A phenylalanine on a helix of the target, a DUF2093 domain-containing protein from Alphaproteobacteria, offers its ring to the nanobody reviewed here. Nearby target loops add a tryptophan, tyrosines and an aspartate.

Target: MLMSGLKKGRQAQIKYLDGHFRLISRGDHVICAISGKPIDLESLHYWSVERQEAYASAYEAEIAFLRHGEDKTTA

Starting nanobody: QLQLVESGGGLVQAGGSLRLSCTASGSTIAMGWFRQGPGKEREFVAYINVGSGNTYYADSVKGRFTISRDNAKNTLYLQMNSLKSEDTAVYYCAALYQIGRSFRTVWGKGTRVTVSS

Predicted complex (target, then binder):
């Protein structure tokens, strides 16, 4: 039983590729790497191949871009 | 085929001006400039969202640097005015690309800016 954003089944394991993704293990959502919010697979439109992570929106993808661009010596 | 080609670095006297250029191939979502000074970590300088045109600057460069983009040429510019010795760094262009649903960050090789007193 799946309800978007309210009741979640299994978190999917995904291999992210250019232009598409492949399920490694079944699930109905992944977790946004920036916000920590669940993303239903049918709503999954944004990810990074190089970082193998998903984003809830283009906004989070831009935040990831900025964070990745700075070297952080202390974290 | 995703690549960034930077130009415009050089030696300039303090108080002077310099304009950096960065030409991207393919569709970009956002572009920005980062820099790494001698013995320092790479830091954010300026960024532009391609769709909205919104710009953002590090506090250290506000009022002195202007980021802009020629949409037709997919070329990013950084106009640097009132240069100071602390602006000495290798300047990197970076772009966020979208390929279908995926994003990739691509970096240029960098262009050196040296500000002499």
């Amino acid at each position: 039983m799946l309800m978007s954003g309210l009741k979640k089944g299994r978190q999917a394991q995904i291999k992210y590729l250019d232009g598409h993704f492949r399920l490694i293990s079944r699930g109905d959502h992944v977790i946004c790497a920036i916000s920590g919010k669940p993303i239903d697979l049918e709503s999954l439109h944004y990810w990074s191949v190089e970082r193998q992570e998903a984003y809830a929106s283009a906004y989070e993808a831009e935040i990831a871009f900025l964070r990745h661009g700075e070297d952080k010596t202390t974290a | 085929q995703l690549q960034l080609v930077e130009s415009g670095g050089g030696l300039v006297q303090a108080g002077g001006s310099l304009r950096l250029s960065c030409t991207a191939s393919g569709s970009t979502i956002a572009m920005g400039w980062f820099r790494q000074g001698p013995g320092k970590e790479r830091e954010f300088v300026a960024y532009i969202n391609v769709g909205s045109g919104n710009t953002y600057y590090a506090d250290s460069v506000k009022g002195r640097f202007t980021i802009s983009r020629d949409n037709a040429k997919n070329t990013l510019y950084l106009q640097m005015n009132s240069l100071k010795s602390e602006d000495t760094a290798v300047y990197y262009c970076a772009a966020l690309y979208q390929i279908g649903r995926s994003f990739r960050t691509v970096w240029g090789k960098g262009t050196r800016v040296t500000v002499s007193s």

All structures and binding outcomes here come from computation, not measurement. Residues are numbered sequentially along each chain, not by an antibody scheme.

In the starting model, that ring, target Phe65, meets binder Ala30, Tyr47, Ala94, Leu96 and Thr105. The nanobody's framework covers the target from Glu62 to Thr73, while its third binding loop, CDR3, pairs with the backbone of target Trp47 and reaches target Asp18. Each candidate is made from the template, the best design so far, and compared with it.

## Candidate 1: Ile29Asn and Leu96Val

Binder Ile29, in CDR1, has no stable contact with the target, while Leu96, early in CDR3, rests against target Phe65. Computed binding goes down, and the starting design remains the template. No reliable pose emerges. The shorter valine may fall short of the ring, but Ile29Asn could also be responsible.

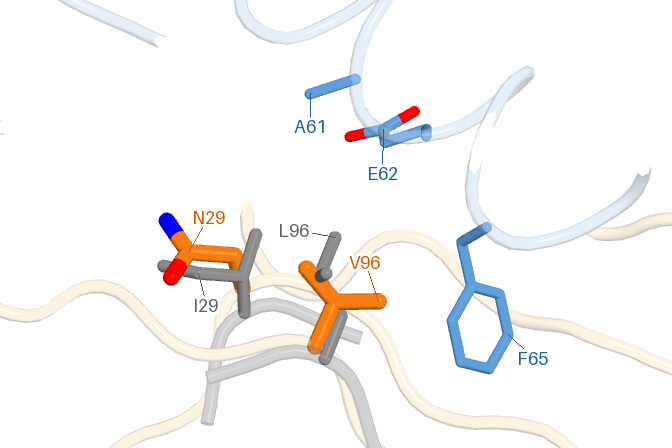
Leu96Val and Ile29Asn are shown with old side chains in gray, new ones in orange, and target Ala61, Glu62 and Phe65 in blue. These views use one predicted model apiece and draw its polar contacts as dashes; the text follows the consensus of the predictions, so the two can differ.

## Candidate 2: Ser102Asn

Ser102, in the binder's CDR3, lies against target Trp47. The mutation is computed to be favorable and enters the template. Asn102 hydrogen-bonds to target Asp18 and to the backbone of target Val49, and also packs against that valine, while binder Thr105 loses a backbone hydrogen bond to target Glu50. The longer amide probably helps by bridging two target loops.

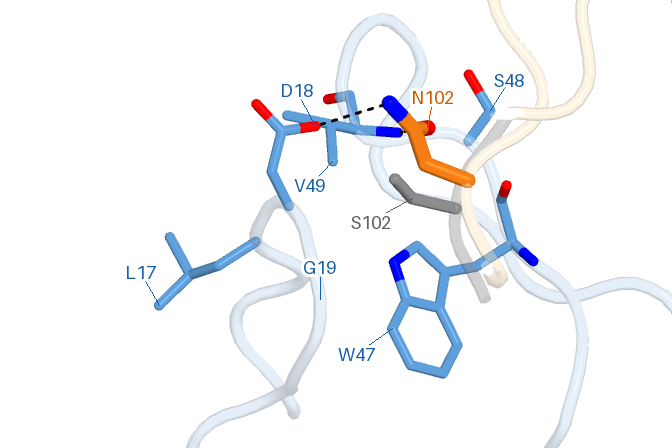
Ser102Asn is shown with target Asp18, Trp47 and Val49.

## Candidate 3: Arg101Gln

Binder Arg101 hydrogen-bonds to the backbone of target Leu44, lies along target His45 and Trp47, and pairs its own backbone with that of Trp47. With glutamine, computed binding drops sharply, so arginine stays. The complex cannot be modelled with confidence. Glutamine is shorter and uncharged, and may give up an anchor that this version of the loop needs.

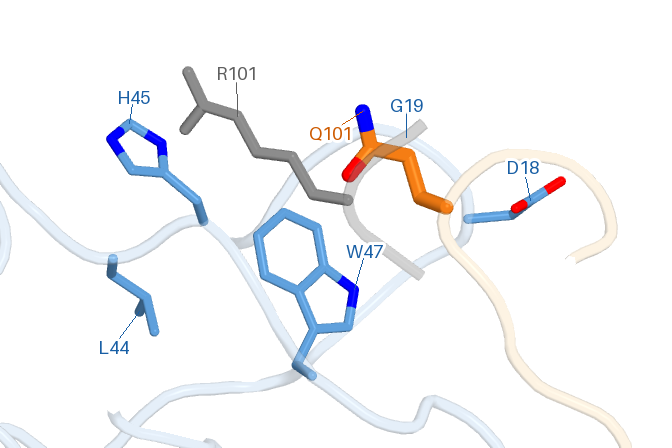
Arg101Gln appears beside target Leu44, His45 and Trp47.

## Candidate 4: Ile29Tyr and Arg101Gln

Binder Ile29 has no lasting target partner, whereas Arg101 engages target Leu44, His45 and Trp47. The pair is computed to be strongly unfavorable and is dropped. There is no dependable pose to inspect. Arg101Gln alone produces a large loss on this template, and tyrosine at 29 evidently does not rescue it.

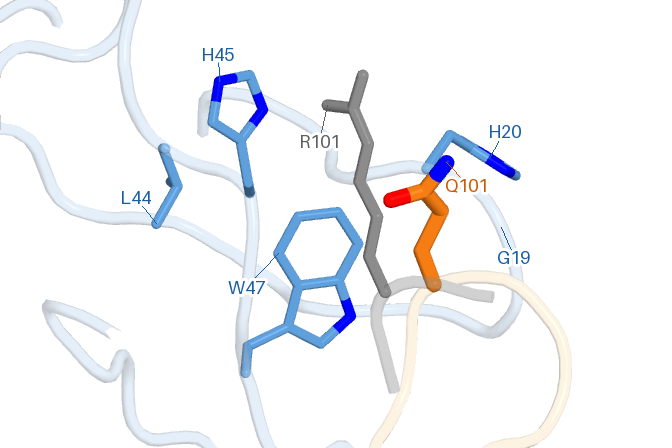
Arg101Gln, with the candidate laid onto the template's pose, is shown near target Leu44, His45 and Trp47.

## Candidate 5: Tyr47Leu and Arg101Tyr

The binder's framework Tyr47 hydrogen-bonds to target Glu62 and leans on target Phe65 and Leu66, while Arg101 holds the target loop around Trp47. Computed binding falls steeply, and neither mutation is kept. The pose is uncertain. Leucine lacks the hydroxyl for the glutamate, and a rigid tyrosine is a poor mimic of arginine, so either mutation could account for the loss.

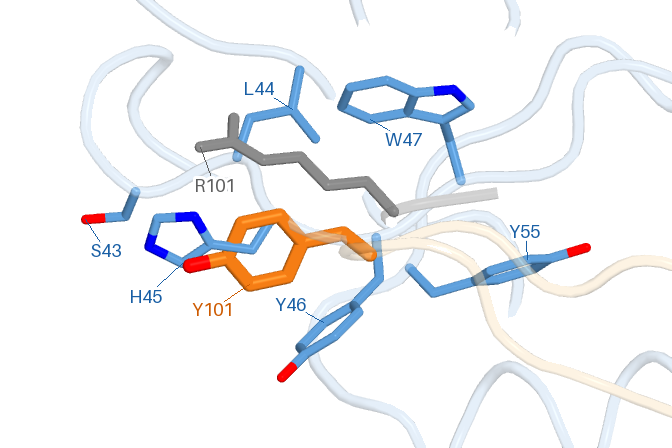
Arg101Tyr, overlaid on the template's pose, is shown with target Leu44, His45, Tyr46 and Trp47.

## Candidate 6: Gln98Phe

Gln98, in the binder's CDR3, only grazes target Tyr46. Phenylalanine here is computed to be very unfavorable, leaving the template unchanged. With no trustworthy pose, the contacts cannot explain why.

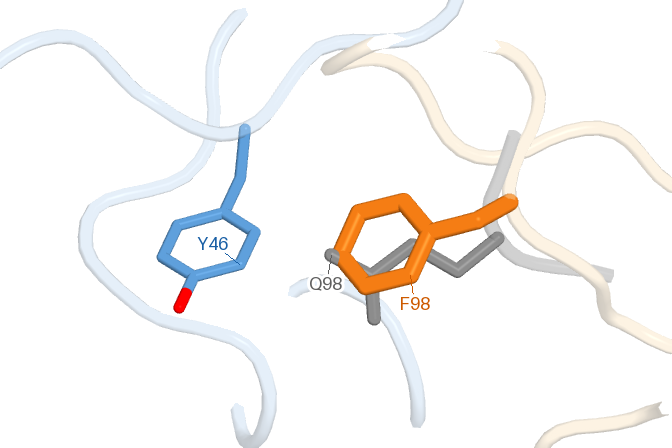
Gln98Phe is shown next to target Tyr46.

## Candidate 7: Ala30Leu

Binder Ala30, in CDR1, sits against target Phe65. Computed binding goes far down, and alanine is retained. The nanobody finds no convincing placement. A plausible reason is crowding, since other binder side chains already surround the ring.

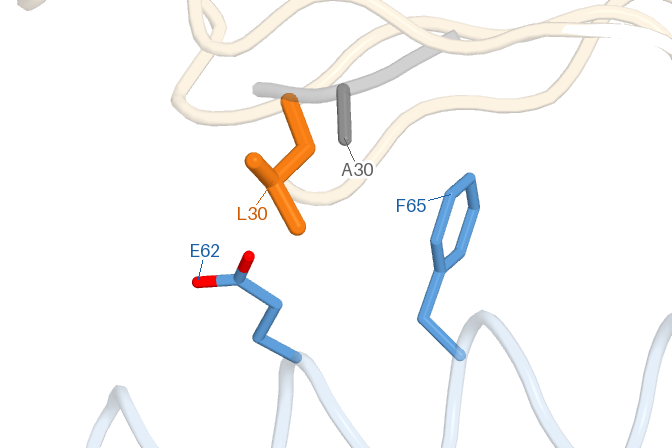
Ala30Leu is shown with target Glu62 and Phe65.

## Candidate 8: Gly100Trp and Arg101Gln

Binder Gly100 makes no consistent target contact, and its neighbor Arg101 meets target Leu44, His45 and Trp47. Computed binding goes up, and both mutations join the template.

Trp100 packs against target Asp18 and Gly19. Gln101 loses the Leu44 bond, keeps the His45 and Trp47 contacts, and adds backbone pairing with Asp18, which binder Ile99 and Asn102 now press against too. Only Trp100 separates this design from candidate 3, so it is what turns the result around. It may both add contact surface and steady a loop that glycine leaves flexible.

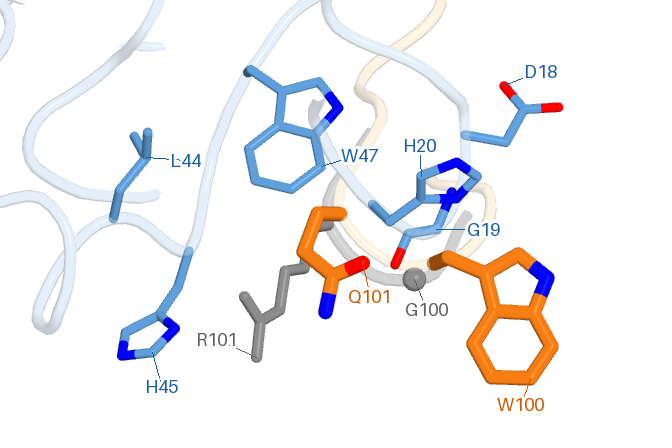
Gly100Trp and Arg101Gln appear with target Asp18, Gly19, His45 and Trp47.

## Candidate 9: Gln101Gly and Asn102Asp

Binder Gln101 contacts target Asp18, His45 and Trp47, while Asn102 links target Asp18 and Val49. The combination is computed to be unfavorable and is set aside. Gly101 keeps only its backbone pairing with Trp47. Asp102 still holds Val49 but puts a negative charge beside Asp18, against which binder Ile99 and Trp100 no longer pack. Charge repulsion and the missing side chain at 101 may both contribute.

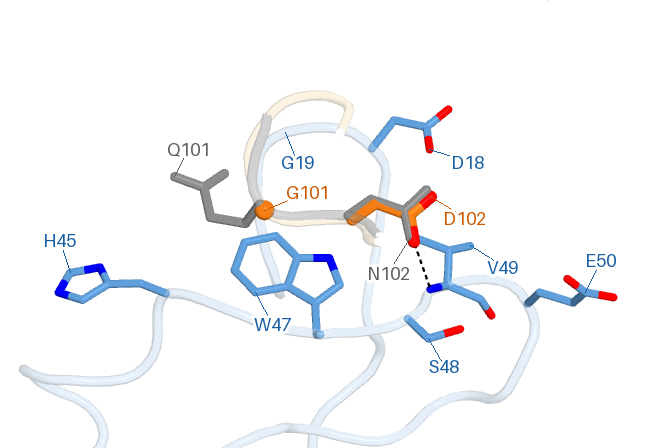
Gln101Gly and Asn102Asp are shown among target Asp18, His45, Trp47 and Val49.

## Candidate 10: Gln101Arg and Arg104Lys

Binder Gln101 pairs with the backbones of target Asp18 and Trp47, and Arg104 forms a salt bridge with Asp18. The result is a large fall in computed binding, so the template stands. Arg101 regains the bond to target Leu44 and Lys104 keeps the salt bridge, but Asp18 loses its backbone pairing and its packing with binder Ile99 and Trp100. Lysine may hold the carboxylate less well than arginine's flat guanidinium group, although the two mutations are not separated here.

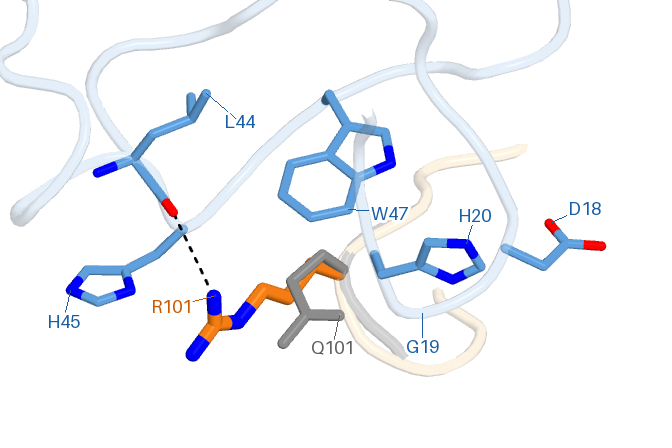
Gln101Arg is shown with target Asp18, Leu44, His45 and Trp47.

## Candidate 11: Ala30Met and Thr105Tyr

In this template, binder Ala30 just brushes target Phe65, and Thr105, late in CDR3, packs against it. Together the mutations are computed to be highly unfavorable, and both are discarded. No credible pose results. Both enlarge a side chain beside the same ring, which suggests crowding without showing which is at fault.

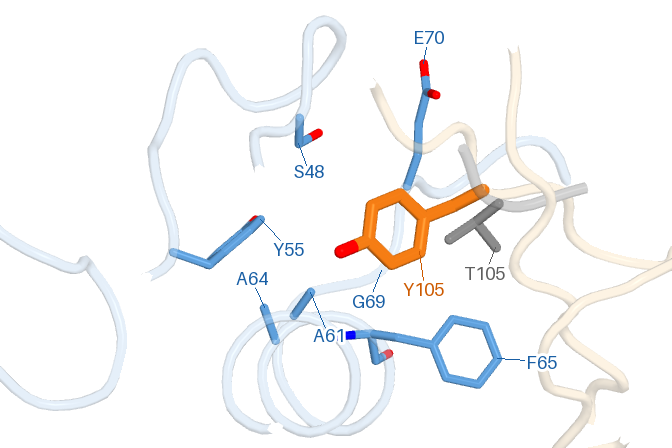
Thr105Tyr appears near target Tyr55, Ala61, Ala64 and Phe65.

## Candidate 12: Trp100Tyr

Binder Trp100 rests on target Asp18 and Gly19. Computed binding is essentially unchanged, and the template keeps tryptophan. Tyr100 covers the same residues, suggesting that this contact does not specifically need an indole ring.

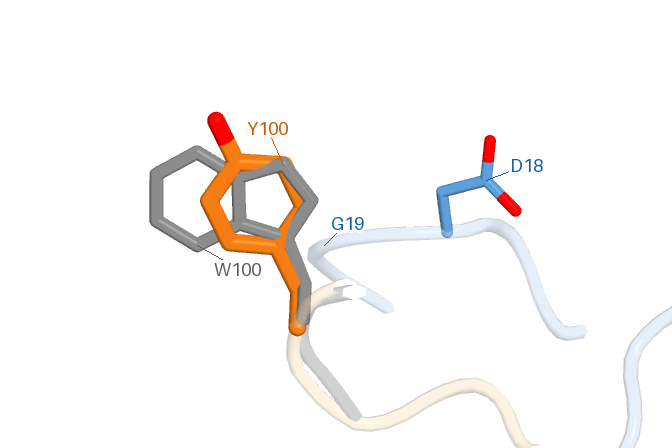
Trp100Tyr is shown beside target Asp18 and Gly19.

## Candidate 13: Gln98Phe

Binder Gln98 makes only glancing contact with target Tyr46 in the current template. The mutation is computed to be favorable and is carried forward. Phe98 packs against Tyr46, binder Trp100 gains backbone pairing with target Gly19, and binder Phe103 reaches target Tyr55. Target Asp18 gives up its backbone bond to Gln101 and its packing with Ile99 and Asn102.

The same mutation is very unfavorable in candidate 6, which differs only in having Gly100 and Arg101. The neighboring residues probably shape the loop and so decide whether the two aromatic rings can meet.

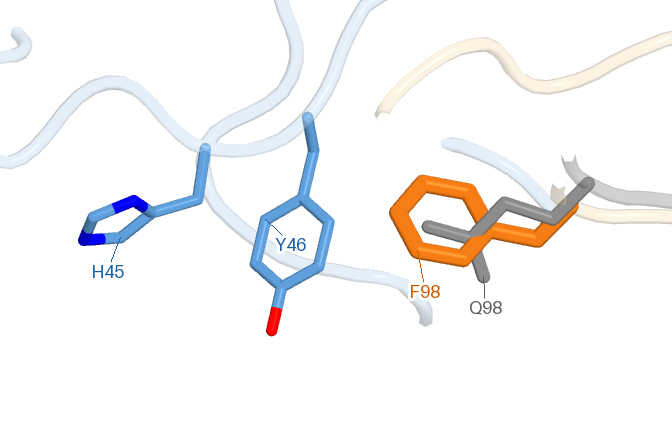
Gln98Phe is shown with target His45 and Tyr46.

## Candidate 14: Arg104Asn

Binder Arg104 is salt-bridged to target Asp18. Asparagine sends computed binding sharply down and is not adopted. Asn104 has no persistent target contact. Since this is a single mutation, the lost charge and reach toward the aspartate are the likely cause.

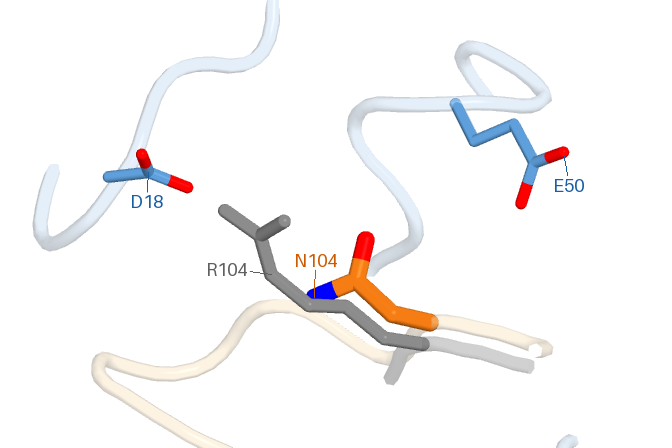
Arg104Asn appears with target Asp18 and Glu50.

## Candidate 15: Trp100Arg and Gln101Arg

Binder Trp100 lies on target Asp18 and pairs with the backbone of target Gly19, while Gln101 contacts target His45 and Trp47. Computed binding rises, making this the new template. Arg100 preserves the tryptophan's contacts and Arg101 restores the hydrogen bond to the target Leu44 backbone, though binder Glu41 stops packing against target Lys72. The restored bond and extra positive charge near Asp18 may both help, but Arg100 shows no salt bridge, and neither mutation can be credited alone.

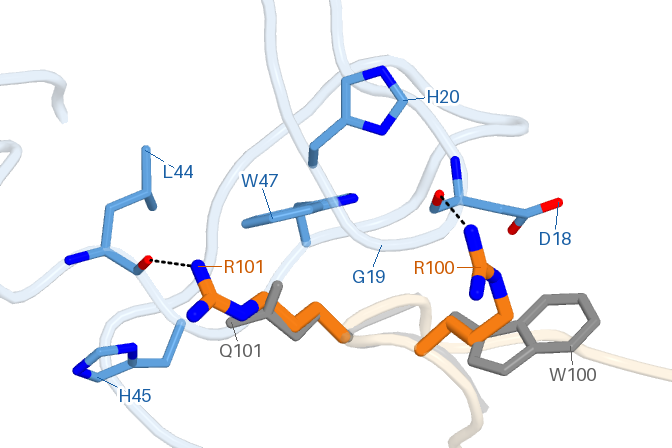
Trp100Arg and Gln101Arg are shown with target Asp18, Gly19, Leu44, His45 and Trp47.

## Candidate 16: Asn54Ile

Asn54, in the binder's CDR2, has no regular contact with the target. The mutation is computed to be about neutral, and asparagine remains. Ile54 finds no partner either, as expected for a position outside the interface.

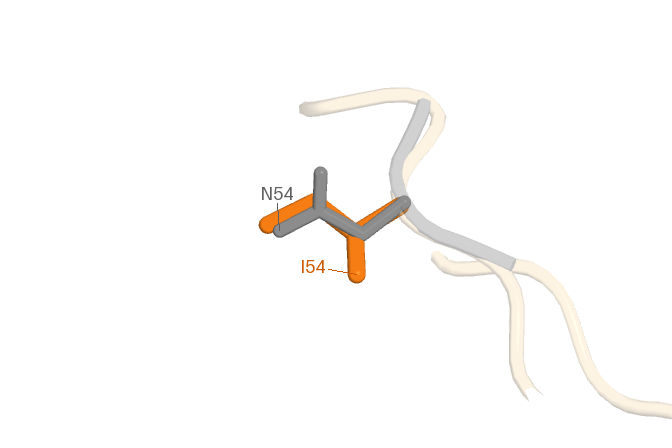
Asn54Ile is shown with no target residue near enough to draw.

## Candidate 17: Arg100Gly and Asn102Ser

Binder Arg100 engages target Asp18 and Gly19, and Asn102 bridges target Asp18 and Val49. Computed binding goes down by a wide margin, and the template is retained. Gly100 hardly reaches Gly19. Ser102 still hydrogen-bonds to Asp18 but trades Val49 for target Trp47, and binder Arg101 loses its packing with target His45 and its backbone pairing with Trp47. Gains elsewhere, including a salt bridge from binder Arg42 to target Asp71, do not compensate. Together the mutations seem to loosen CDR3.

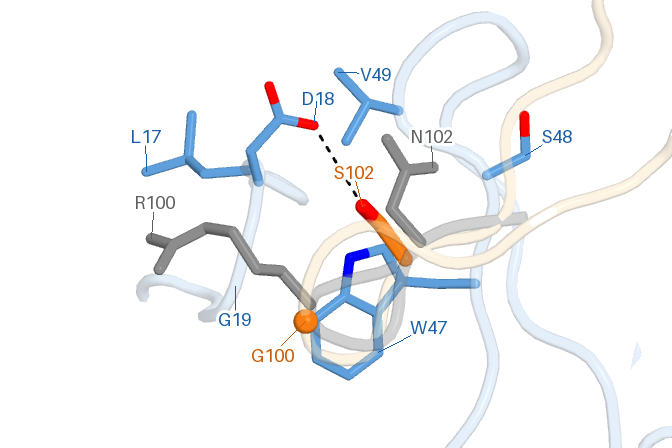
Arg100Gly and Asn102Ser appear with target Asp18, Gly19, Trp47 and Val49.

## The resulting design

Candidate 15 is the best overall, with computed binding far above that of the starting nanobody. It carries Gln98Phe, Gly100Arg and Ser102Asn, with position 101 back at its original arginine.

Final sequence: QLQLVESGGGLVQAGGSLRLSCTASGSTIAMGWFRQGPGKEREFVAYINVGSGNTYYADSVKGRFTISRDNAKNTLYLQMNSLKSEDTAVYYCAALYFIRRNFRTVWGKGTRVTVSS

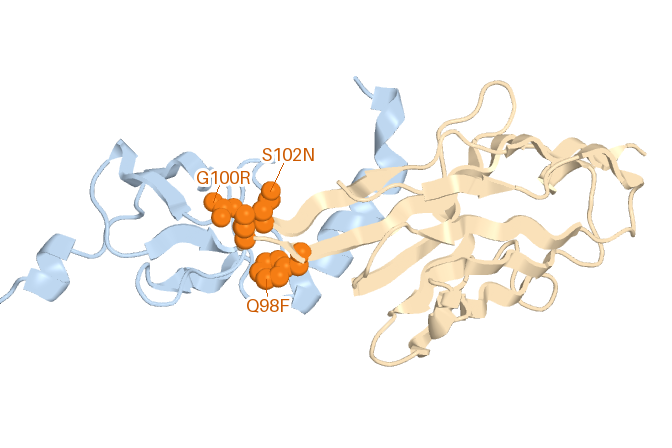
The whole final complex is shown with the target in pale blue, the binder in pale orange, and side chains that differ from the start as orange spheres.

## What the predictions favor

On the target helix, the predictions favor keeping the close fit around Phe65, supplied in the confidently modelled final complex by binder Tyr47, Ala94, Leu96 and Thr105. Binder Tyr47 and Asn49 hydrogen-bond to target Glu62, and binder Phe34 and Phe44 cover target Leu66 and Glu70. Bulk at binder position 30 is best avoided. Mutations at 47, 96 and 105 are unfavorable too, but appear only in pairs.

At the target loops, the predictions favor a CDR3 that pairs with the backbones of Gly19 and Trp47 and complements Asp18. That means arginine at binder position 104 for the salt bridge, asparagine at 102 to link target Asp18 and Val49, and a large side chain at 100, whether tryptophan, tyrosine or arginine. Arginine at 101 reaches the target Leu44 backbone, while glutamine there fares well only beside an aromatic residue at 100. Binder Phe103, never mutated, sits among target Tyr46, Tyr55, Ala58 and Ala61, and Phe98 adds packing against Tyr46 when the rest of the loop permits.

The predictions argue against a short neutral residue at 104 and, on the evidence of paired mutations, against lysine there, glycine at 100 or 101, and a negative charge at 102. Because these loop positions depend on one another, a mutation rejected on one template can deserve another look once its neighbors change.